How can a helix grip a surface where charged groups, exposed backbone and small nonpolar patches lie side by side? Each polar group it covers gives up water and needs a partner in return, and each side chain must fit the space available. This site on the ferredoxin-type protein NapF, from Pseudomonadota, poses that problem across a mixture of loops and helices.

The target sequence: MSLNRRGFMTGRFREATIRPPWATDKFTDQCTRCGDCLKACPEKILIPGSGGFPEVNFSSGECTFCEACVDVCQEAALVKQPEQKPWLHYAKIGEDCLPRRGVICRSCSECCESAAIQFSWAESGVALPQLDPSLCNGCGACVSACPVNVITISSQGVEHE

The starting design, an 84-residue minibinder: QLRRIRAAHRRMVRRVSELLRELRREIRDLMRHIREFLKVLHNGGEARKRAHRVYQAMRRILRVLLKIRATFNEFIHDVRQILQ

Predicted complex (target, then binder):
Amino acid sequence: MSLNRRGFMTGRFREATIRPPWATDKFTDQCTRCGDCLKACPEKILIPGSGGFPEVNFSSGECTFCEACVDVCQEAALVKQPEQKPWLHYAKIGEDCLPRRGVICRSCSECCESAAIQFSWAESGVALPQLDPSLCNGCGACVSACPVNVITISSQGVEHE
Amino acid sequence: QLRRIRAAHRRMVRRVSELLRELRREIRDLMRHIREFLKVLHNGGEARKRAHRVYQAMRRILRVLLKIRATFNEFIHDVRQILQ
Repeated sequence: MSLNRRGFMTGRFREATIRPPWATDKFTDQCTRCGDCLKACPEKILIPGSGGFPEVNFSSGECTFCEACVDVCQEAALVKQPEQKPWLHYAKIGEDCLPRRGVICRSCSECCESAAIQFSWAESGVALPQLDPSLCNGCGACVSACPVNVITISSQGVEHE
Repeated sequence: QLRRIRAAHRRMVRRVSELLRELRREIRDLMRHIREFLKVLHNGGEARKRAHRVYQAMRRILRVLLKIRATFNEFIHDVRQILQ
């Protein structure tokens, strides 16, 4: 079995790296690192990652699921089947968010177009964010909206329960 | 106490000044996208593409405004902690 299978089974390496939407399970085997998807992304969130393989960087923007990266990929590294979800990623809100320190903040929910983030009352008097993974499409809008950069996109739940 | 409050105030002012410069840049970029959209209004496919770019420029402005608000909230919190 390849290194990709070992990394997939541990989950750690795959969760730390977000491939472009509709990336196949064999992405690093198929991708020629040509850079066409980076140039095609209108949001400019695709960057060369480790080994030159494309990765998503949500720090300056979000994925709009426009399919531009899939449309230019000639190598079957990015392949969209009819009605196929782009990925099963979702956002995770870290423990050091401003509300947990007593600072009023709702920025992540105000940028979330799928309404996956709701704020619920807490004993501290400052509402805390709650993310529903079933509503989240993994677009990353909340990542760049977070003033303290504690939101990440997780690949947990992809084919592993 | 006063020295710590002055330091928090300087951090807030510096950060807000940076964000206001970013905001001006993003507004200028939004106006450019609006002008480009208006040039292609009668071409449905191109108009939709340009309208999407306008919408995304507006979301970048929203993110800057949200960061400005968070900067003020952090300052208020810092002052309360110092005076406590």

All structures and effects described here are computational predictions for the binding interface, not measurements. The binder meets NapF through its second helix, where every substitution lies. Each mutant is compared with the baseline, the best design so far. Residues belong to the binder unless marked as the target's.

## Mutant 1: positions 55 and 73

Taken together, Tyr55Arg and Asn73Arg are predicted to disfavor binding strongly. In the baseline, Tyr55 hydrogen-bonds to target Glu113 and rests against it, while Asn73 hydrogen-bonds to the backbone of target Ile104. The mutant cannot be placed reliably on NapF, so there are no new contacts to explain the loss. The starting design remains the baseline.

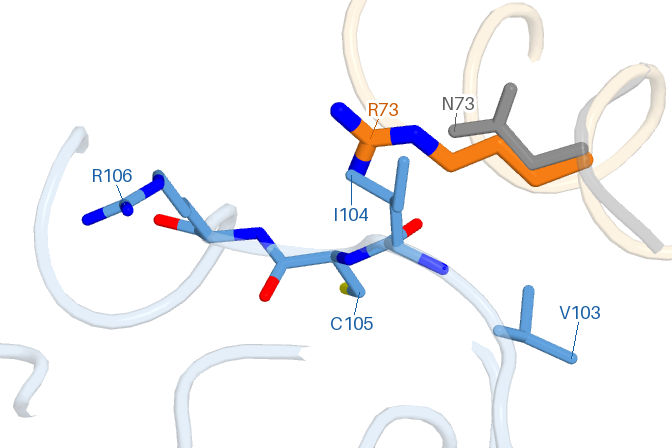
Asn73Arg overlaid on the baseline pose, with the old side chain gray, the new one orange, and target Val103, Ile104, Cys105 and Arg106 blue. Each close-up shows one of several predicted models, with close polar atoms joined by dashes; a bond that most other predictions lack is treated as absent in the text.

## Mutant 2: positions 53 and 56

The prediction for Arg53His with Gln56Met is enhanced affinity. Arg53 has no stable partner, and His53 only grazes target Pro42. Met56 keeps the glutamine's packing against target Glu43 and Thr64 and adds target Glu62. Its flexible, nonpolar chain plausibly suits the carbon-bearing parts of these loop residues, although the two substitutions share the credit. Both enter the baseline.

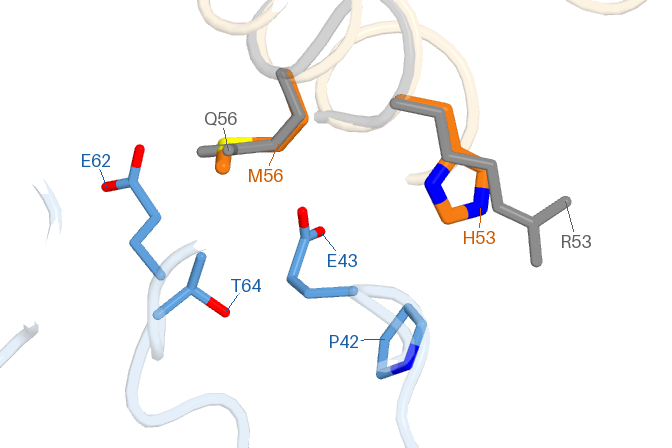
Gln56Met and Arg53His with target Pro42, Glu43, Glu62 and Thr64.

## Mutant 3: positions 59 and 66

Against NapF, Arg59Lys with Leu66Val is computed to be unfavorable. Arg59 packs against target Glu62 and Glu113, forms salt bridges with both, and hydrogen-bonds to the backbone of target Cys111. Lysine keeps only the salt bridges. The shorter Val66 still meets target Ser107 but loses target Glu110. New packing between Lys67 and target Pro147 apparently cannot compensate, and the baseline stands.

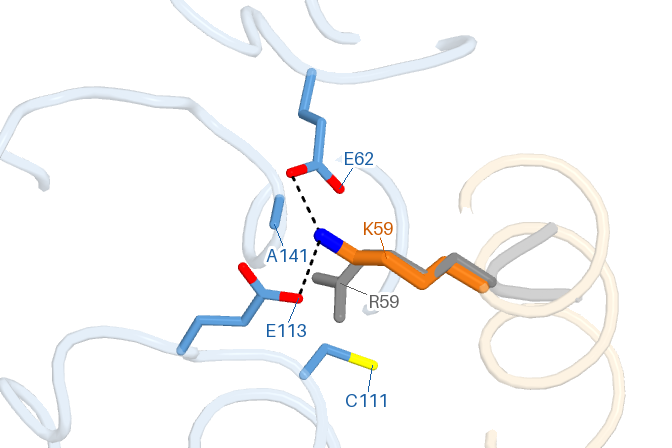
Arg59Lys with target Glu62, Cys111, Glu113 and Ala141.

## Mutant 4: positions 59 and 69

Once Arg59Lys and Arg69Lys are introduced, predicted binding weakens. Lys59 again retains just the salt bridges, while Lys69 loses the arginine's bridge to target Glu110. Charge is unchanged, which suggests that arginine's reach and broad hydrogen-bonding group matter at one or both positions. Neither lysine is kept.

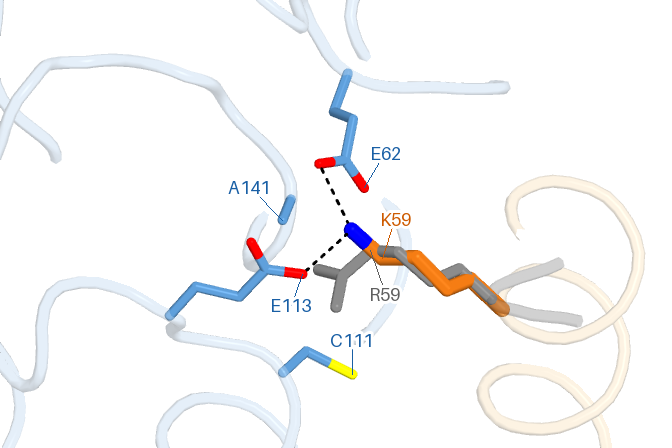
Arg59Lys beside target Glu62, Cys111 and Glu113.

## Mutant 5: positions 55 and 56

As a pair, Tyr55Arg and Met56His appear to disfavor modelled binding. Arg55 replaces a hydrogen bond to target Glu113 with a salt bridge, and His53 settles against target Pro42. His56, however, loses methionine's contact with target Glu62, which may outweigh those gains. The baseline is unchanged.

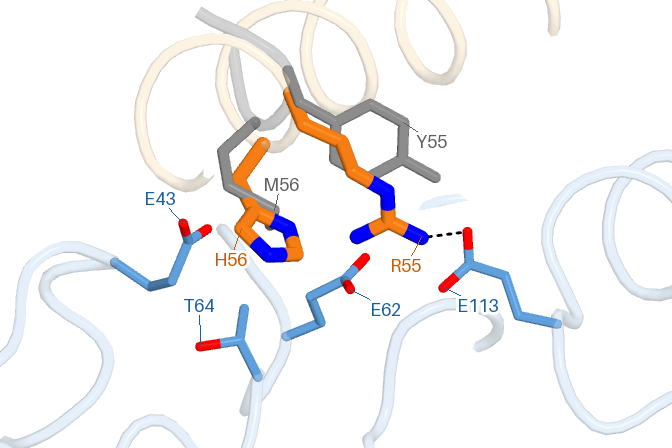
Met56His and Tyr55Arg with target Glu43, Glu62, Thr64 and Glu113.

## Mutant 6: positions 53 and 62

The prediction for His53Ile with Leu62Arg is roughly unchanged affinity. Ile53 gives up a marginal contact with target Pro42. Arg62 exchanges leucine's packing against target Cys111 for a salt bridge, packing and a backbone hydrogen bond with target Glu110, while Lys67 reaches target Pro147. The cost of stripping water from charged groups may cancel the benefit. The pair is not adopted.

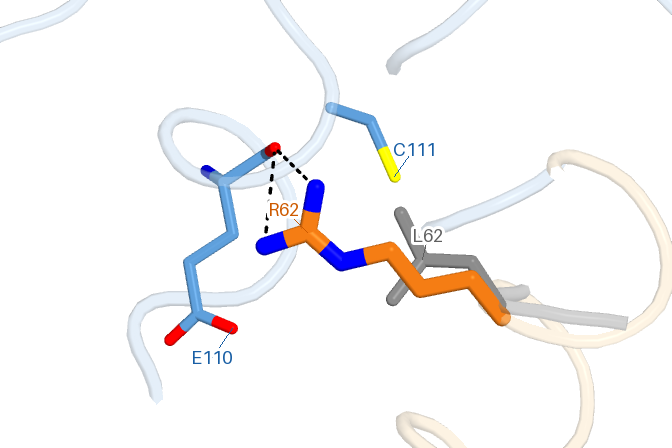
Leu62Arg with target Glu110 and Cys111.

## Mutant 7: positions 59 and 63

For binding NapF, Arg59Trp with Arg63Thr is computed to be highly unfavorable. Both baseline arginines form salt bridges with target Glu62, and Arg63 also engages target Ser144 and Ala145. The mutant has no dependable bound arrangement, so blaming the lost charges or tryptophan's bulk remains an inference. Both arginines stay.

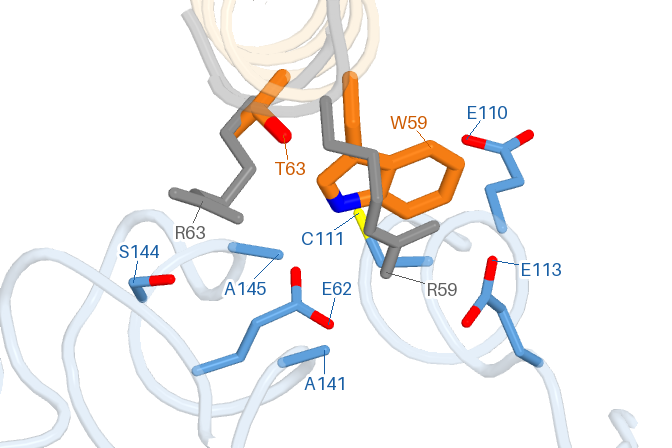
Arg63Thr and Arg59Trp overlaid on the baseline pose, with target Glu62, Cys111, Glu113, Ser144 and Ala145.

## Mutant 8: positions 55 and 74

With Tyr55Lys and Glu74Ile in place, the design is predicted to bind more tightly. Lys55 forms a salt bridge with target Glu113 where tyrosine offers a hydrogen bond. Ile74 lies against target Leu98, as glutamate does, but brings no charge to this nonpolar neighbour. Lys67 also gains packing against target Ala145. Either improved chemical match could contribute, and both substitutions join the baseline.

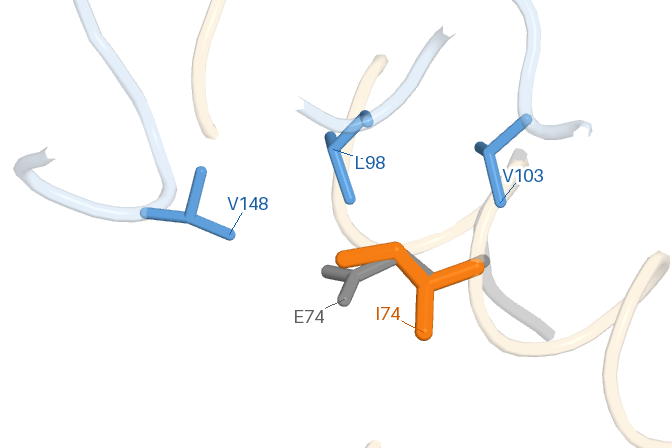
Glu74Ile with target Leu98, Val103 and Val148.

## Mutant 9: positions 60 and 70

Taken together, Arg60Tyr and Ala70Ile are predicted to impair binding severely. Tyr60 hydrogen-bonds to target Glu43, which arginine only brushes. Ile70 extends alanine's contact with target Pro147 to target Leu98 and Cys105. Yet Arg63 loses its packing against target Ser144 and Ala145, and Lys67 its bond to that serine's backbone. Added bulk may lever the helix away, so that local gains cost contacts elsewhere. The baseline holds.

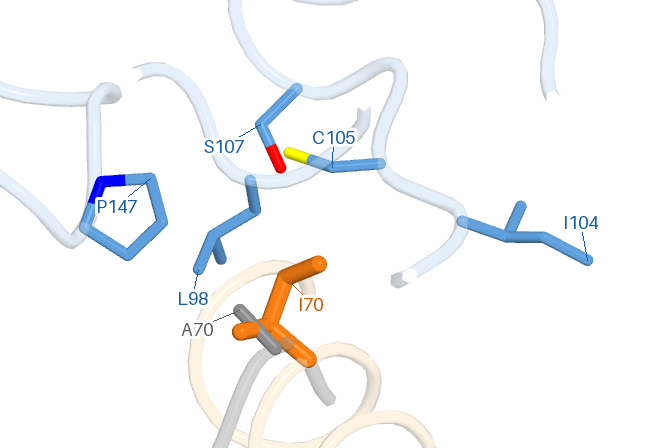
Ala70Ile with target Leu98, Cys105 and Pro147.

## Mutant 10: positions 66 and 69

Leu66Lys with Arg69Gly is predicted to be affinity-reducing. Lys66 gains a salt bridge to target Glu110 but loses leucine's contact with target Ser107. Position 69 forfeits its own bridge to that glutamate, and Arg59 stops packing against target Glu113. Glycine may also loosen the helix. Neither substitution is carried forward.

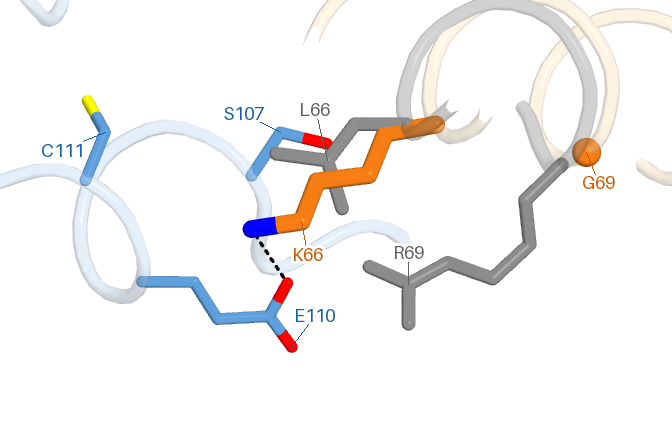
Leu66Lys and Arg69Gly with target Ser107, Glu110 and Cys111.

## Mutant 11: positions 55 and 69

Against this target, Lys55Tyr with Arg69His is modelled as unfavorable. Tyr55 returns to hydrogen bonding and packing with target Glu113, His69 fails to hold target Glu110, and Lys67 leaves target Ala145. Giving up salt bridges at both substituted positions is a plausible cause. The baseline stays.

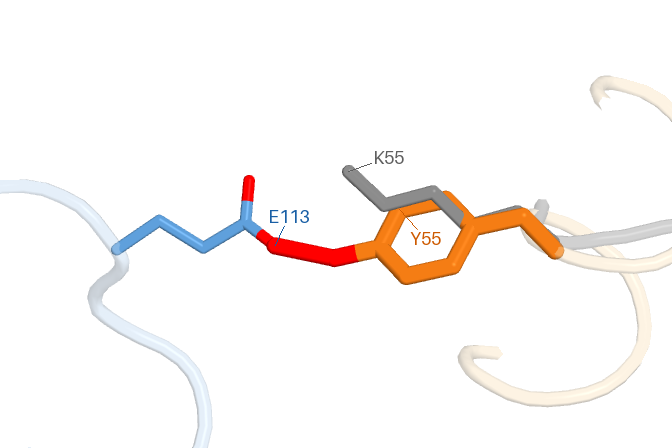
Lys55Tyr with target Glu113.

## Mutant 12: positions 56 and 60

Once Met56Lys and Arg60His are introduced, the design is expected to bind more weakly. Lys56 trades methionine's packing for a hydrogen bond to the backbone of target Pro42, and position 60 shifts its faint contact from target Glu43 to target Ser60.

The effects spread. His52 leaves target Thr64, Lys55 loses its salt bridge, and Arg59 loses its backbone bond. New links from Arg59 to target Glu43 and from His77 to the backbone of target Gly102 seem insufficient to offset this. The mutant is set aside.

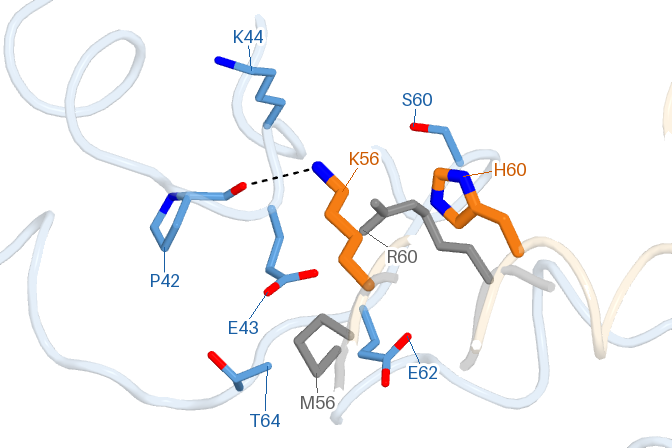
Met56Lys and Arg60His with target Pro42, Glu43, Ser60, Glu62 and Thr64.

## Mutant 13: positions 63 and 77

As a pair, Arg63His and His77Gln appear about neutral for predicted binding. His63 loses target Glu62 and Cys111, but keeps the hydrogen bond to target Ser144 and packs against target Ala141 and Ala145. Gln77 stays against target Gly102 and Val103 without the bond to the backbone of target Arg101. The lost contacts may be dispensable or offset by the new packing. The baseline is retained.

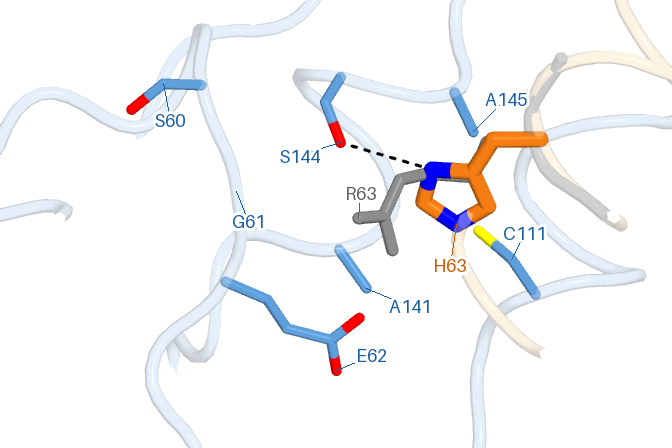
Arg63His with target Glu62, Cys111, Ala141, Ser144 and Ala145.

## Mutant 14: positions 56 and 69

The prediction for Met56Phe with Arg69Ile is reduced affinity. The rigid Phe56 ring meets target Glu62 and Thr64 but misses target Glu43, and Ile69 cannot pair with target Glu110. Either loss could be responsible, despite a new hydrogen bond from His52 to target Thr64. Neither substitution is kept.

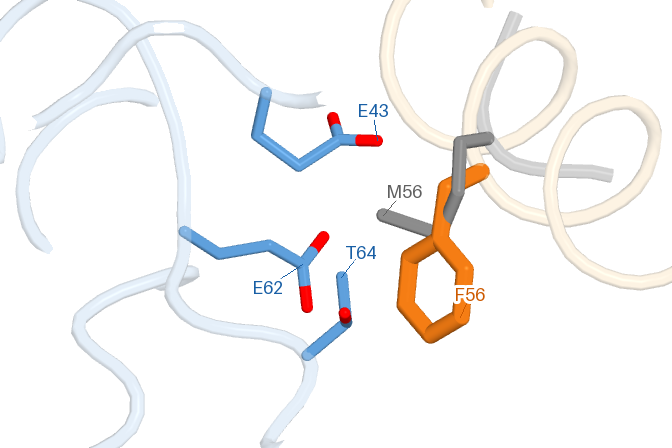
Met56Phe with target Glu43, Glu62 and Thr64.

## Mutant 15: positions 69 and 77

Against NapF, Arg69Asn with His77Glu has little computed effect. Asn69 loses the bridge to target Glu110. Glu77 loses the backbone bond to target Arg101 while still resting on target Gly102 and Val103. Arg69 therefore seems not to be essential, a caution against blaming it alone for earlier losses. The baseline is unchanged.

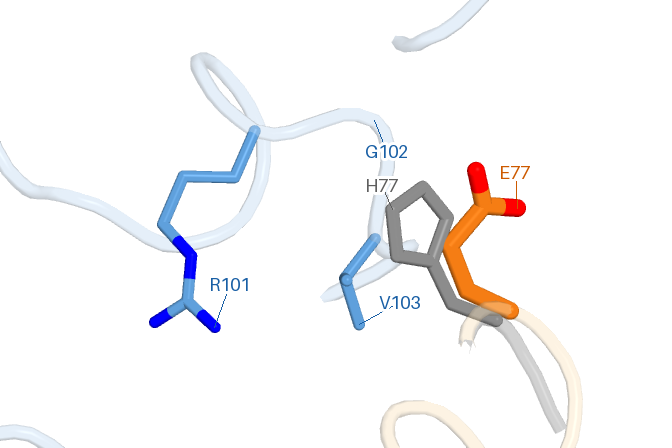
His77Glu with target Arg101, Gly102 and Val103.

## Mutant 16: positions 63 and 66

With Arg63Pro and Leu66Ser in place, modelled binding becomes weaker. Of arginine's partners, Pro63 keeps only target Ala145. Ser66 still touches target Ser107 and swaps packing against target Glu110 for a hydrogen bond. Beyond the lost contacts, proline lacks a backbone NH and may distort the helix. The baseline stands.

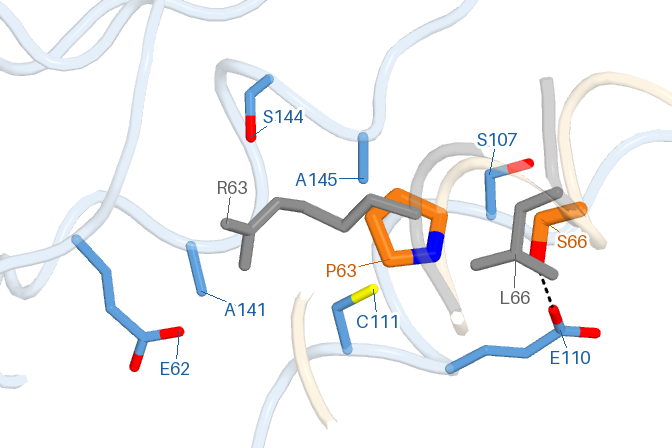
Arg63Pro and Leu66Ser with target Glu62, Ser107, Glu110, Ser144 and Ala145.

## Mutant 17: positions 59 and 69

Taken together, Arg59Asn and Arg69Met are predicted to disfavor binding. Short, neutral Asn59 reduces arginine's network to a glancing contact with target Glu113, and Met69 has no lasting partner in place of target Glu110. Withdrawing both positive charges from this acidic surface probably explains the decline. The pair is not adopted.

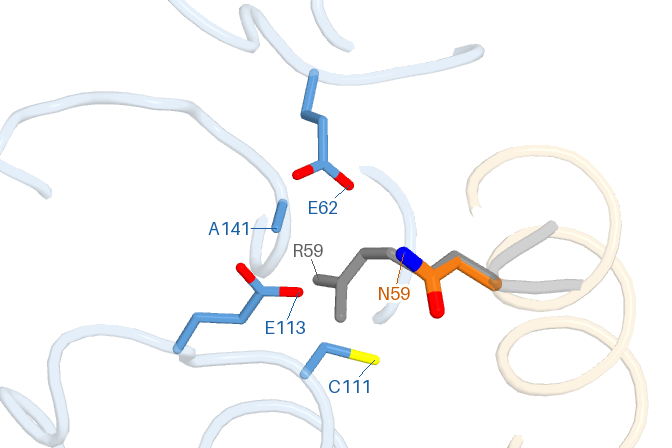
Arg59Asn with target Glu62, Cys111, Glu113 and Ala141.

## What NapF asks of a binder

The best design is mutant 8, which carries Arg53His, Tyr55Lys, Gln56Met and Glu74Ile. It is predicted to bind far better than the starting design, with a confidently modelled interface.

Its sequence: QLRRIRAAHRRMVRRVSELLRELRREIRDLMRHIREFLKVLHNGGEARKRAHHVKMAMRRILRVLLKIRATFNIFIHDVRQILQ

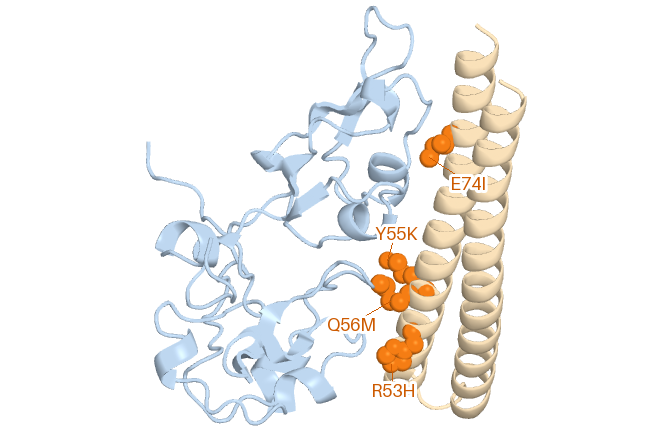
The whole complex, with the target pale blue, the binder pale orange, and side chains that differ from the start as orange spheres.

Because the substitutions come in pairs, preferences at single positions are inferences. The predictions favor positive side chains facing the target's acidic loops: lysine at 55 for target Glu113, and arginine at 59 to span target Glu62, Glu113 and the Cys111 backbone. They favor nonpolar packing alongside, with flexible methionine at 56, leucine at 66, small alanine at 70, and isoleucine at 74 against target Leu98. Position 63 appears to suit arginine or histidine, both of which hydrogen-bond to target Ser144. Arginine is a reasonable default at 69, though replaceable in one pairing, and positions 53, 62 and 77 show some latitude.

The predictions argue against replacing Arg59, putting lysine or a ring at 56, shortening or charging Leu66, introducing larger branched or aromatic groups at 70 and 60 together, pairing arginines at 55 and 73, and placing proline or glycine in the binding helix.